The target is the bacterial ribonuclease VapC.

Target sequence: MSGFAFDTNILIDLLRGFPQARTEIERAAGRGRVWISRTVWLEIMSKGEGEGLRRAQALLSGFGIDELDEEIADRAAALRRERPGLKSPDAIILATALTRGRVLVTRNVKDFPAAMPGIRVPYTL

Starting binder sequence: MTQEELEREIEREARRVAREVVEAGGSDDEAYKRAMSVFFDAFAEAERLGLSPLRAANVARREFREAYRLLKAAQ

Folding the sequences together gives this model.
Amino acid sequence: MSGFAFDTNILIDLLRGFPQARTEIERAAGRGRVWISRTVWLEIMSKGEGEGLRRAQALLSGFGIDELDEEIADRAAALRRERPGLKSPDAIILATALTRGRVLVTRNVKDFPAAMPGIRVPYTL
Amino acid sequence: MTQEELEREIEREARRVAREVVEAGGSDDEAYKRAMSVFFDAFAEAERLGLSPLRAANVARREFREAYRLLKAAQ
């Protein structure tokens, strides 16, 4: 299918002004559409307040949003049964990318090793 | 304007911008890549000029759409 789904840690890097995050997002945009799951949106928007929160929301508006639905929830539950140590937010993020056919862009190599199909680990900080 | 009203306004504008950006993109699309770069540049410039995040997002969206339209037309 298509596109790239960005994990929370990449968006935090973007908000902190790390050029590696912006560079990766632009690279991905050259190969497909750029997305975040509603879960990633939730994690970003649950932090901060005031102008900083509004800035985060404004920057996230450059991404498509993959909503959580029954198919994604079913897949996330299955992933957790297979990997009990995978926490729900990460399970939903992976399930969203798998269900929508996105490449998941993340720095979380512990839960998402680079060798895993559908994973891109774009840089280290 | 109340804080609640401001937050609802921002959410509406953010959803509109997100939809427009995604609807413009496509696989292996150089125009989309460059328009995303324009989005980030325009947002940063609007911030440097002192615009609120809502205004910066609106400026960034407008610049994205124009850049994408022109770049697609050139292909």

Every structure and outcome here is a computed prediction, with nothing measured in a lab.

## Step 1: F40Y

The binder's Phe40, on helix 2, nestles against target Leu14, Arg22, Ile25 and Leu59. What does adding a hydroxyl with F40Y do?

The edit is predicted to impair binding and is dropped. No reliable pose emerges, but the likely problem is a polar group in a largely hydrophobic pocket.

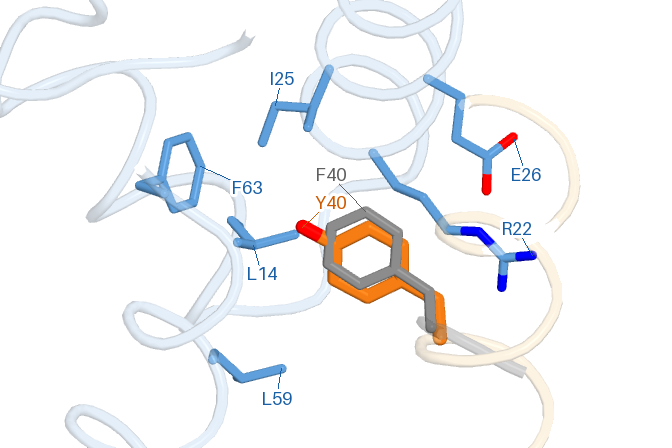
F40Y is shown with the old side chain in gray, the new one in orange, and target residues including Leu14, Arg22, Ile25 and Leu59 in blue. In every panel, a dashed line is a polar contact in that particular model; the discussion ignores those that don't recur across predictions.

## Step 2: D28T

Asp28, on binder helix 2, makes no lasting contact with the target. Does D28T matter?

Predicted binding is about the same, so the starting design stays. Threonine also sits clear of the target, which probably explains the indifference.

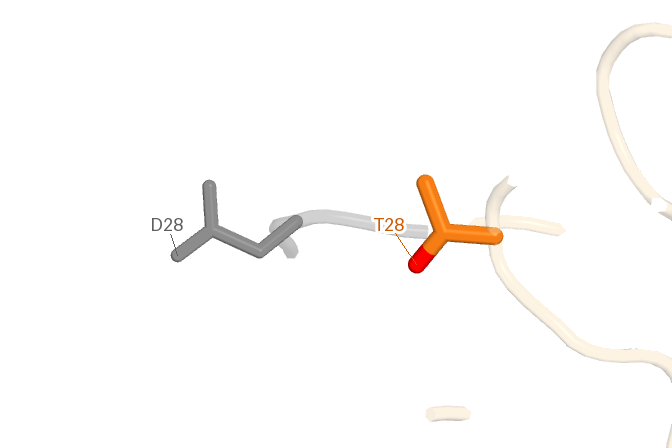
D28T is shown with the old binder overlaid on the new pose and no target residue close enough to draw.

## Step 3: D41F

On binder helix 2, Asp41 forms a salt bridge with target Arg22. How does D41F fare?

Predicted binding is weaker, and Asp41 stays. The binder cannot be placed with confidence, so contacts cannot show whether the lost charge or the bulky ring is responsible.

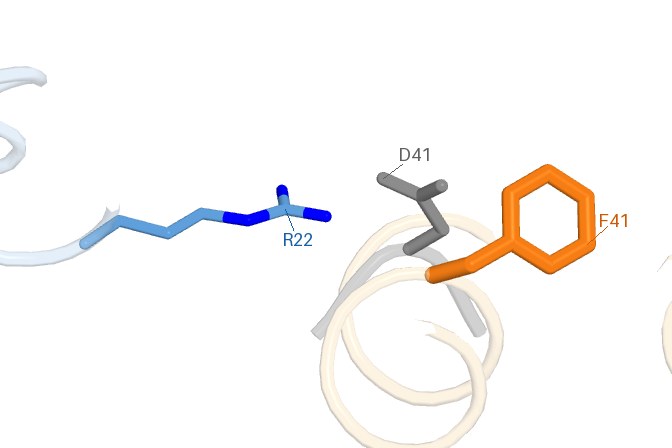
D41F is shown beside target Arg22.

## Step 4: P53I

Pro53, on binder helix 3, rests against target Glu51, Arg54 and Arg55. What follows from P53I?

The variant is predicted to bind far more tightly and becomes the best design so far. Of those partners, Ile53 keeps only Arg55, and the pose shifts. Binder Leu54 now meets target Ala58, and binder Arg61 hydrogen-bonds to the backbone of target Ser61, while binder Lys33 and Ala57 ease away from target Glu26 and Ala58, respectively. The gain may come from reseating helix 3.

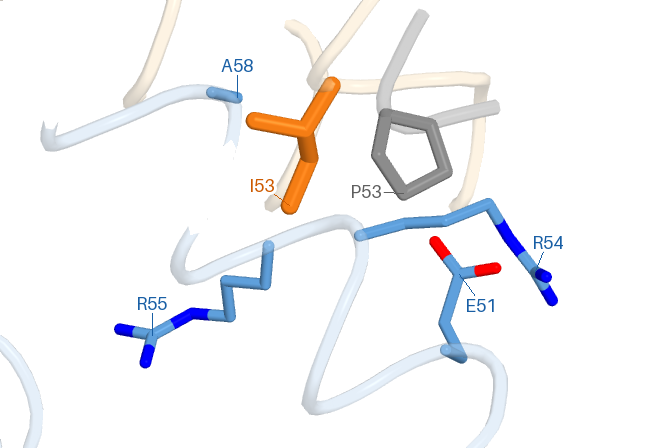
P53I is shown with target Glu51, Arg54, Arg55 and Ala58.

## Step 5: A57V

Ala57, on binder helix 3, only grazes target Ala58 and Ser61. What happens when A57V enlarges it?

This is predicted to improve binding and is carried forward. Val57 sits against target Ala58, probably filling a small hydrophobic gap, although binder Arg61 loses its packing against target Ser61.

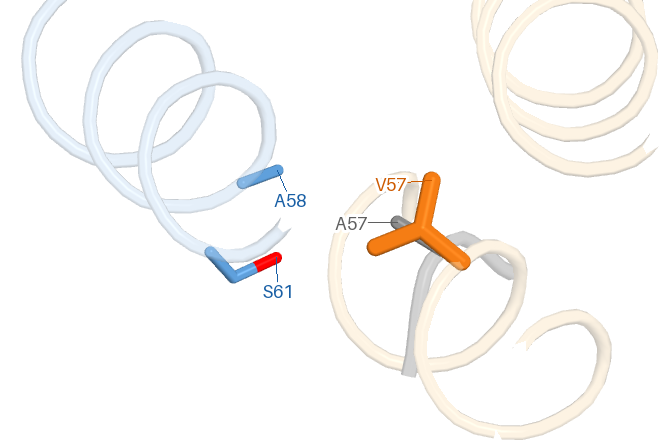
A57V is shown with target Ala58 and Ser61.

## Step 6: R61N

Further along binder helix 3, Arg61 hydrogen-bonds to the backbone of target Ser61. What is the effect of R61N?

The variant is predicted to bind more weakly, so Arg61 remains. Asparagine just brushes target Ser61 and seems too short to make the bond.

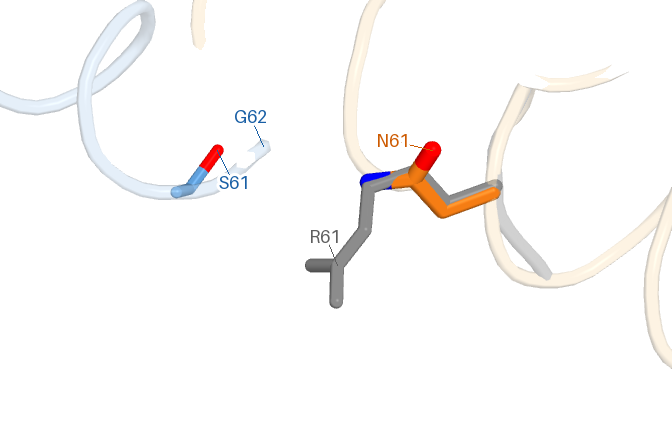
R61N is shown with target Ser61 and Gly62.

## Step 7: F39Y

Phe39, on binder helix 2, lies across Leu59, Ser61 and Gly62 of a target helix. How does F39Y compare?

Predicted binding weakens, and the edit is set aside. Tyr39 still touches target Leu59 and Gly62 and hydrogen-bonds to the backbone at Ala58, Leu59 and Gly62. These bonds may not repay the cost of stripping water from the hydroxyl.

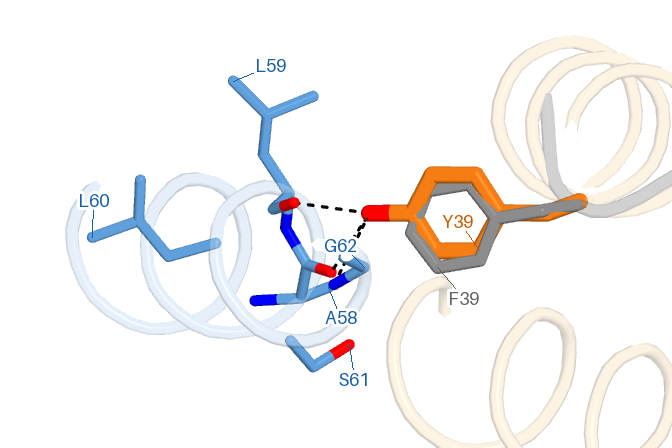
F39Y is shown against the target stretch from Ala58 to Gly62.

## Step 8: F39L

F39L swaps the same binder ring, over target Leu59, Ser61 and Gly62, for a branched hydrophobic side chain. What results?

Leucine is predicted to impair binding and is not kept. It only skims target Ser61 and Gly62, and binder Ile53 leaves target Ala58. Despite new contacts elsewhere on helix 3, leucine's shorter reach probably leaves this patch poorly covered.

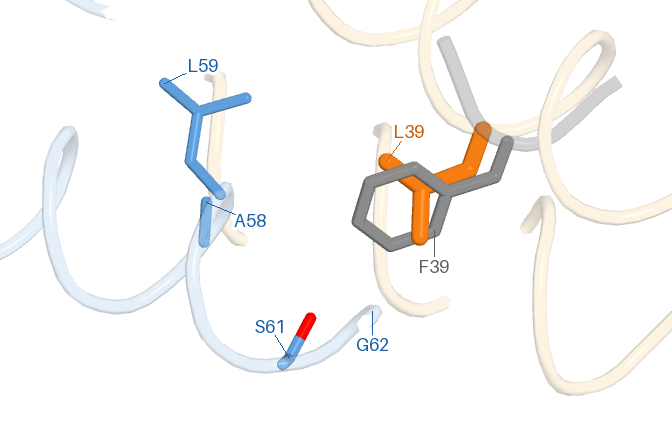
F39L is shown with target Ala58, Leu59, Ser61 and Gly62.

## Step 9: F43L

Phe43, on binder helix 2, covers target Arg55, Ala58 and Leu59. What does F43L do?

This variant is predicted to bind more weakly than the best design so far, so Phe43 stays. Leu43 reaches only target Leu59, suggesting that the ring's breadth is needed to span the surface.

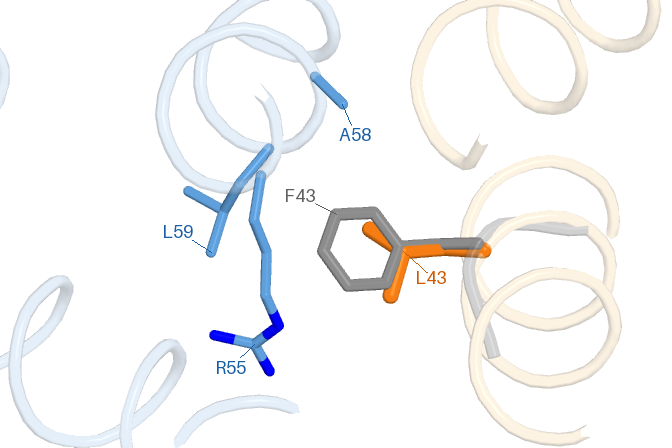
F43L is shown with target Arg55, Ala58 and Leu59.

## Step 10: S37Y

Ser37, on binder helix 2, hydrogen-bonds to target Glu26. How does S37Y affect the design?

Weaker binding is predicted, and serine is retained. Tyr37 leans on Glu26 without the hydrogen bond, so a small polar group seems better suited to this charged neighbor.

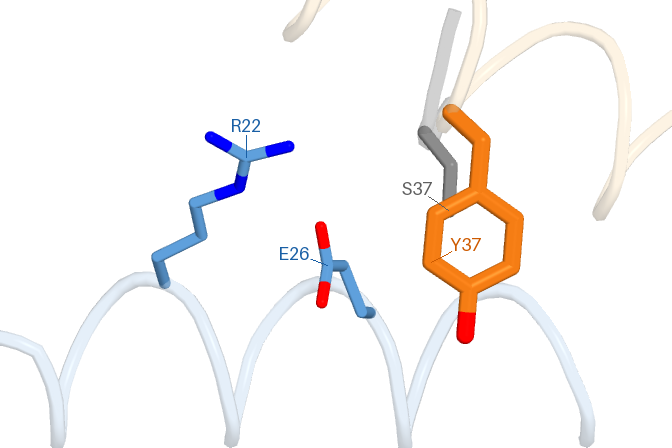
S37Y is shown with target Arg22 and Glu26.

## Step 11: D41A

D41A removes the carboxylate that pairs binder Asp41 with target Arg22. What is the consequence?

Predicted binding is essentially unchanged, and the edit is not adopted. Ala41 has no stable target contact, and binder Ser37, Phe40 and Phe43 lose some contact, while binder Leu54 and Arg61 settle against target Gln57 and Ser61. The salt bridge appears dispensable here, hinting that bulk was the trouble with D41F, though that edit had a different background.

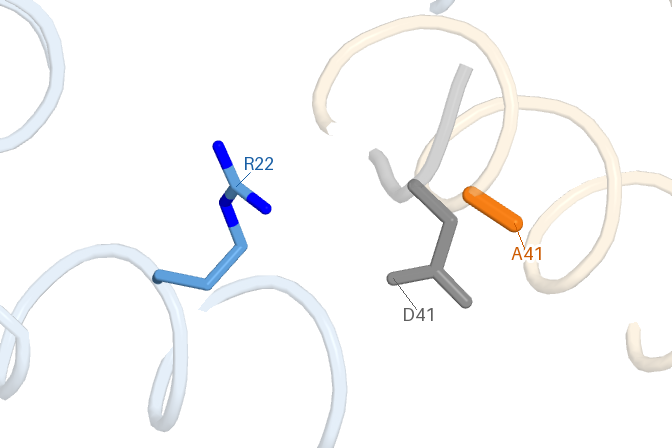
D41A is shown beside target Arg22.

## Step 12: F39N

Binder Phe39 still covers target Leu59, Ser61 and Gly62. What if F39N puts an amide there?

The edit is predicted to impair binding and is discarded. Asn39 makes no lasting contact, and binder Glu47 and Ile53 lose packing against target Arg55 and Ala58. Asparagine is probably too short and polar for this patch.

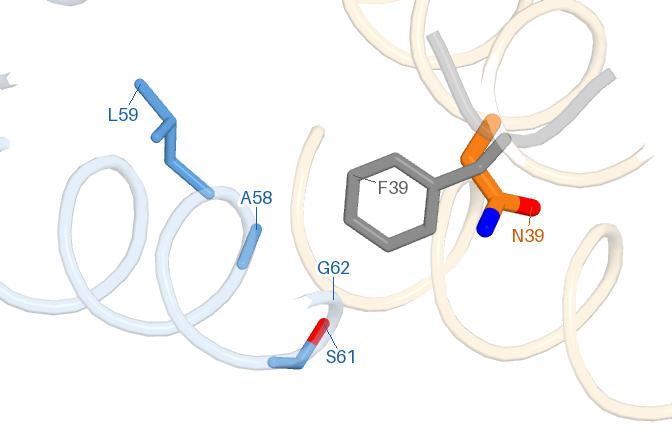
F39N is shown with target Ala58, Leu59, Ser61 and Gly62.

## Step 13: N58G

Asn58, on binder helix 3, has no regular partner on the target. Does N58G change anything?

Predicted binding holds about level, and Asn58 stays. Glycine makes no steady contact either, though binder Leu54 picks up target Gln57. This side chain seems to contribute little to the interface.

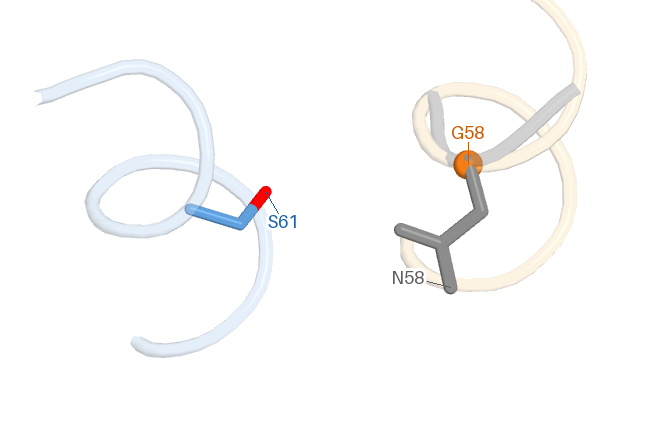
N58G is shown with target Ser61.

## Step 14: F39M

F39M places a flexible side chain where binder Phe39 meets target Leu59, Ser61 and Gly62. How does it fare?

The variant is predicted to bind about as tightly, so Phe39 remains. Met39 touches only target Gly62, with contacts both gained and lost elsewhere. The contacts do not explain the tolerance, though methionine's nonpolar length may mimic phenylalanine better than leucine can.

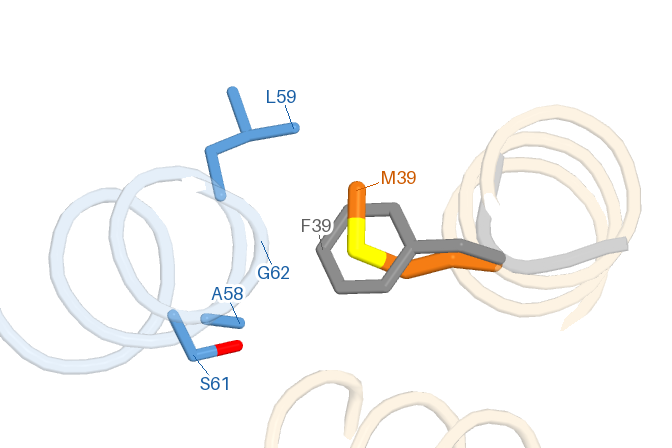
F39M is shown with target Ala58, Leu59, Ser61 and Gly62.

## Step 15: D29G

Early in binder helix 2, Asp29 forms a salt bridge with Arg33 in a target loop. What does D29G bring?

Predicted binding is stronger, making this the best design so far. Gly29 hardly reaches target Ala29, but binder Tyr32 gains packing against target Val34, and binder Ser37 gains a backbone hydrogen bond with target Arg22. Removing the side chain may let the helix settle more favorably.

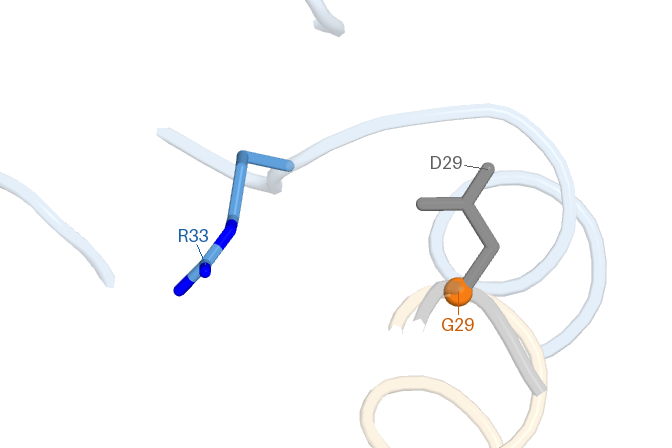
D29G is shown beside target Arg33.

## Step 16: Y32R

Tyr32, on binder helix 2, touches target Ala29, Arg33 and Val34 and hydrogen-bonds to the Val34 backbone. What happens with Y32R?

The edit is predicted to improve binding and is kept. Arg32 hydrogen-bonds to the backbone of target Ala29 and lies against Ala29 and Gly32. Binder Met36 gains target Ile25 and Glu26, binder Ser37 trades its bond with target Glu26 for one with Arg22, and binder Lys33 leaves target Ala29 and Gly30. Arginine plausibly suits the exposed carbonyls at the end of this target helix.

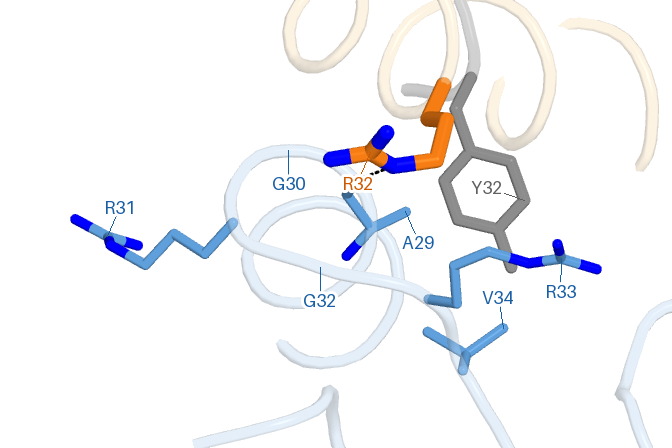
Y32R is shown against the target stretch from Ala29 to Val34.

## Step 17: F40W

Binder Phe40 now contacts target Leu14, Arg22, Ile25, Glu26 and Leu59. What does the larger ring of F40W do?

It is predicted to impair binding, so Phe40 stays. Trp40 keeps only target Leu14, Arg22 and Leu59, and binder Phe39 loses its hold on Leu59. Together with F40Y, this suggests a pocket matched to phenylalanine's size and nonpolar character.

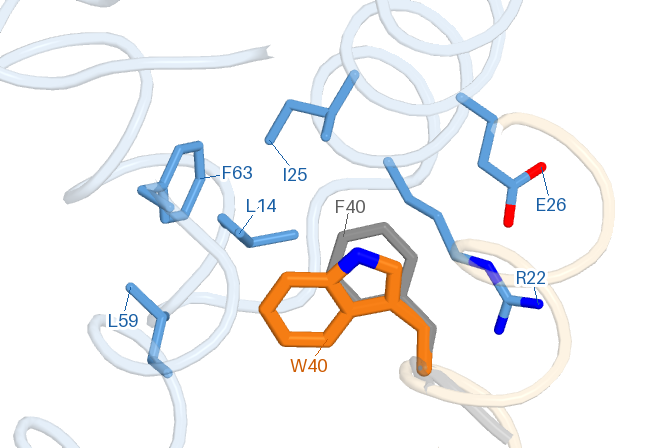
F40W is shown with target Leu14, Arg22, Ile25, Glu26, Leu59 and Phe63.

## The overall best design

The best design carries P53I, A57V, D29G and Y32R. It is predicted to bind far more tightly than the start, with a confidently modelled interface.

Final binder sequence: MTQEELEREIEREARRVAREVVEAGGSDGEARKRAMSVFFDAFAEAERLGLSILRAVNVARREFREAYRLLKAAQ

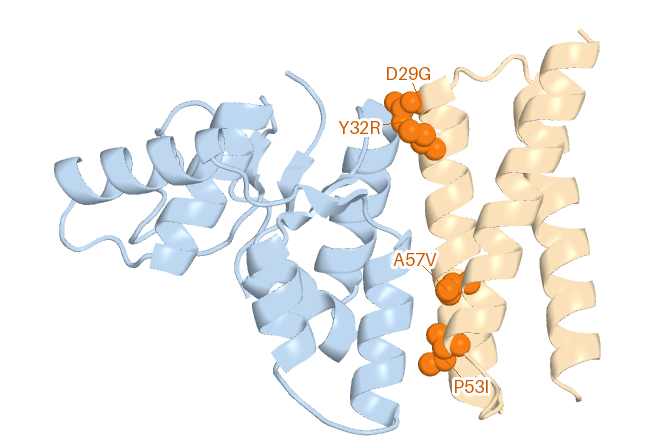
The whole final complex is shown with the target in pale blue, the binder in pale orange and the side chains that differ from the start as orange spheres.

## What the predictions favor

Against VapC, the predictions favor a nonpolar core on binder helix 2: Phe40 in the pocket around target Leu14, Ile25 and Leu59, Phe43 across target Arg55, Ala58 and Leu59, and phenylalanine or methionine at position 39 over target Gly62. Along the same helix, they favor glycine at 29, arginine at 32 to reach the target backbone, and a small polar serine at 37. On binder helix 3, they favor hydrophobic Ile53 and Val57 around target Ala58, and the long Arg61 near target Ser61.

The predictions argue against larger rings at binder position 40, bulky aromatics at 37 or 41, shorter side chains at 43 or 61, and short or polar ones at 39. Binder positions 28 and 58 tolerate the edits tried, and the salt bridges from positions 29 and 41 appear unnecessary.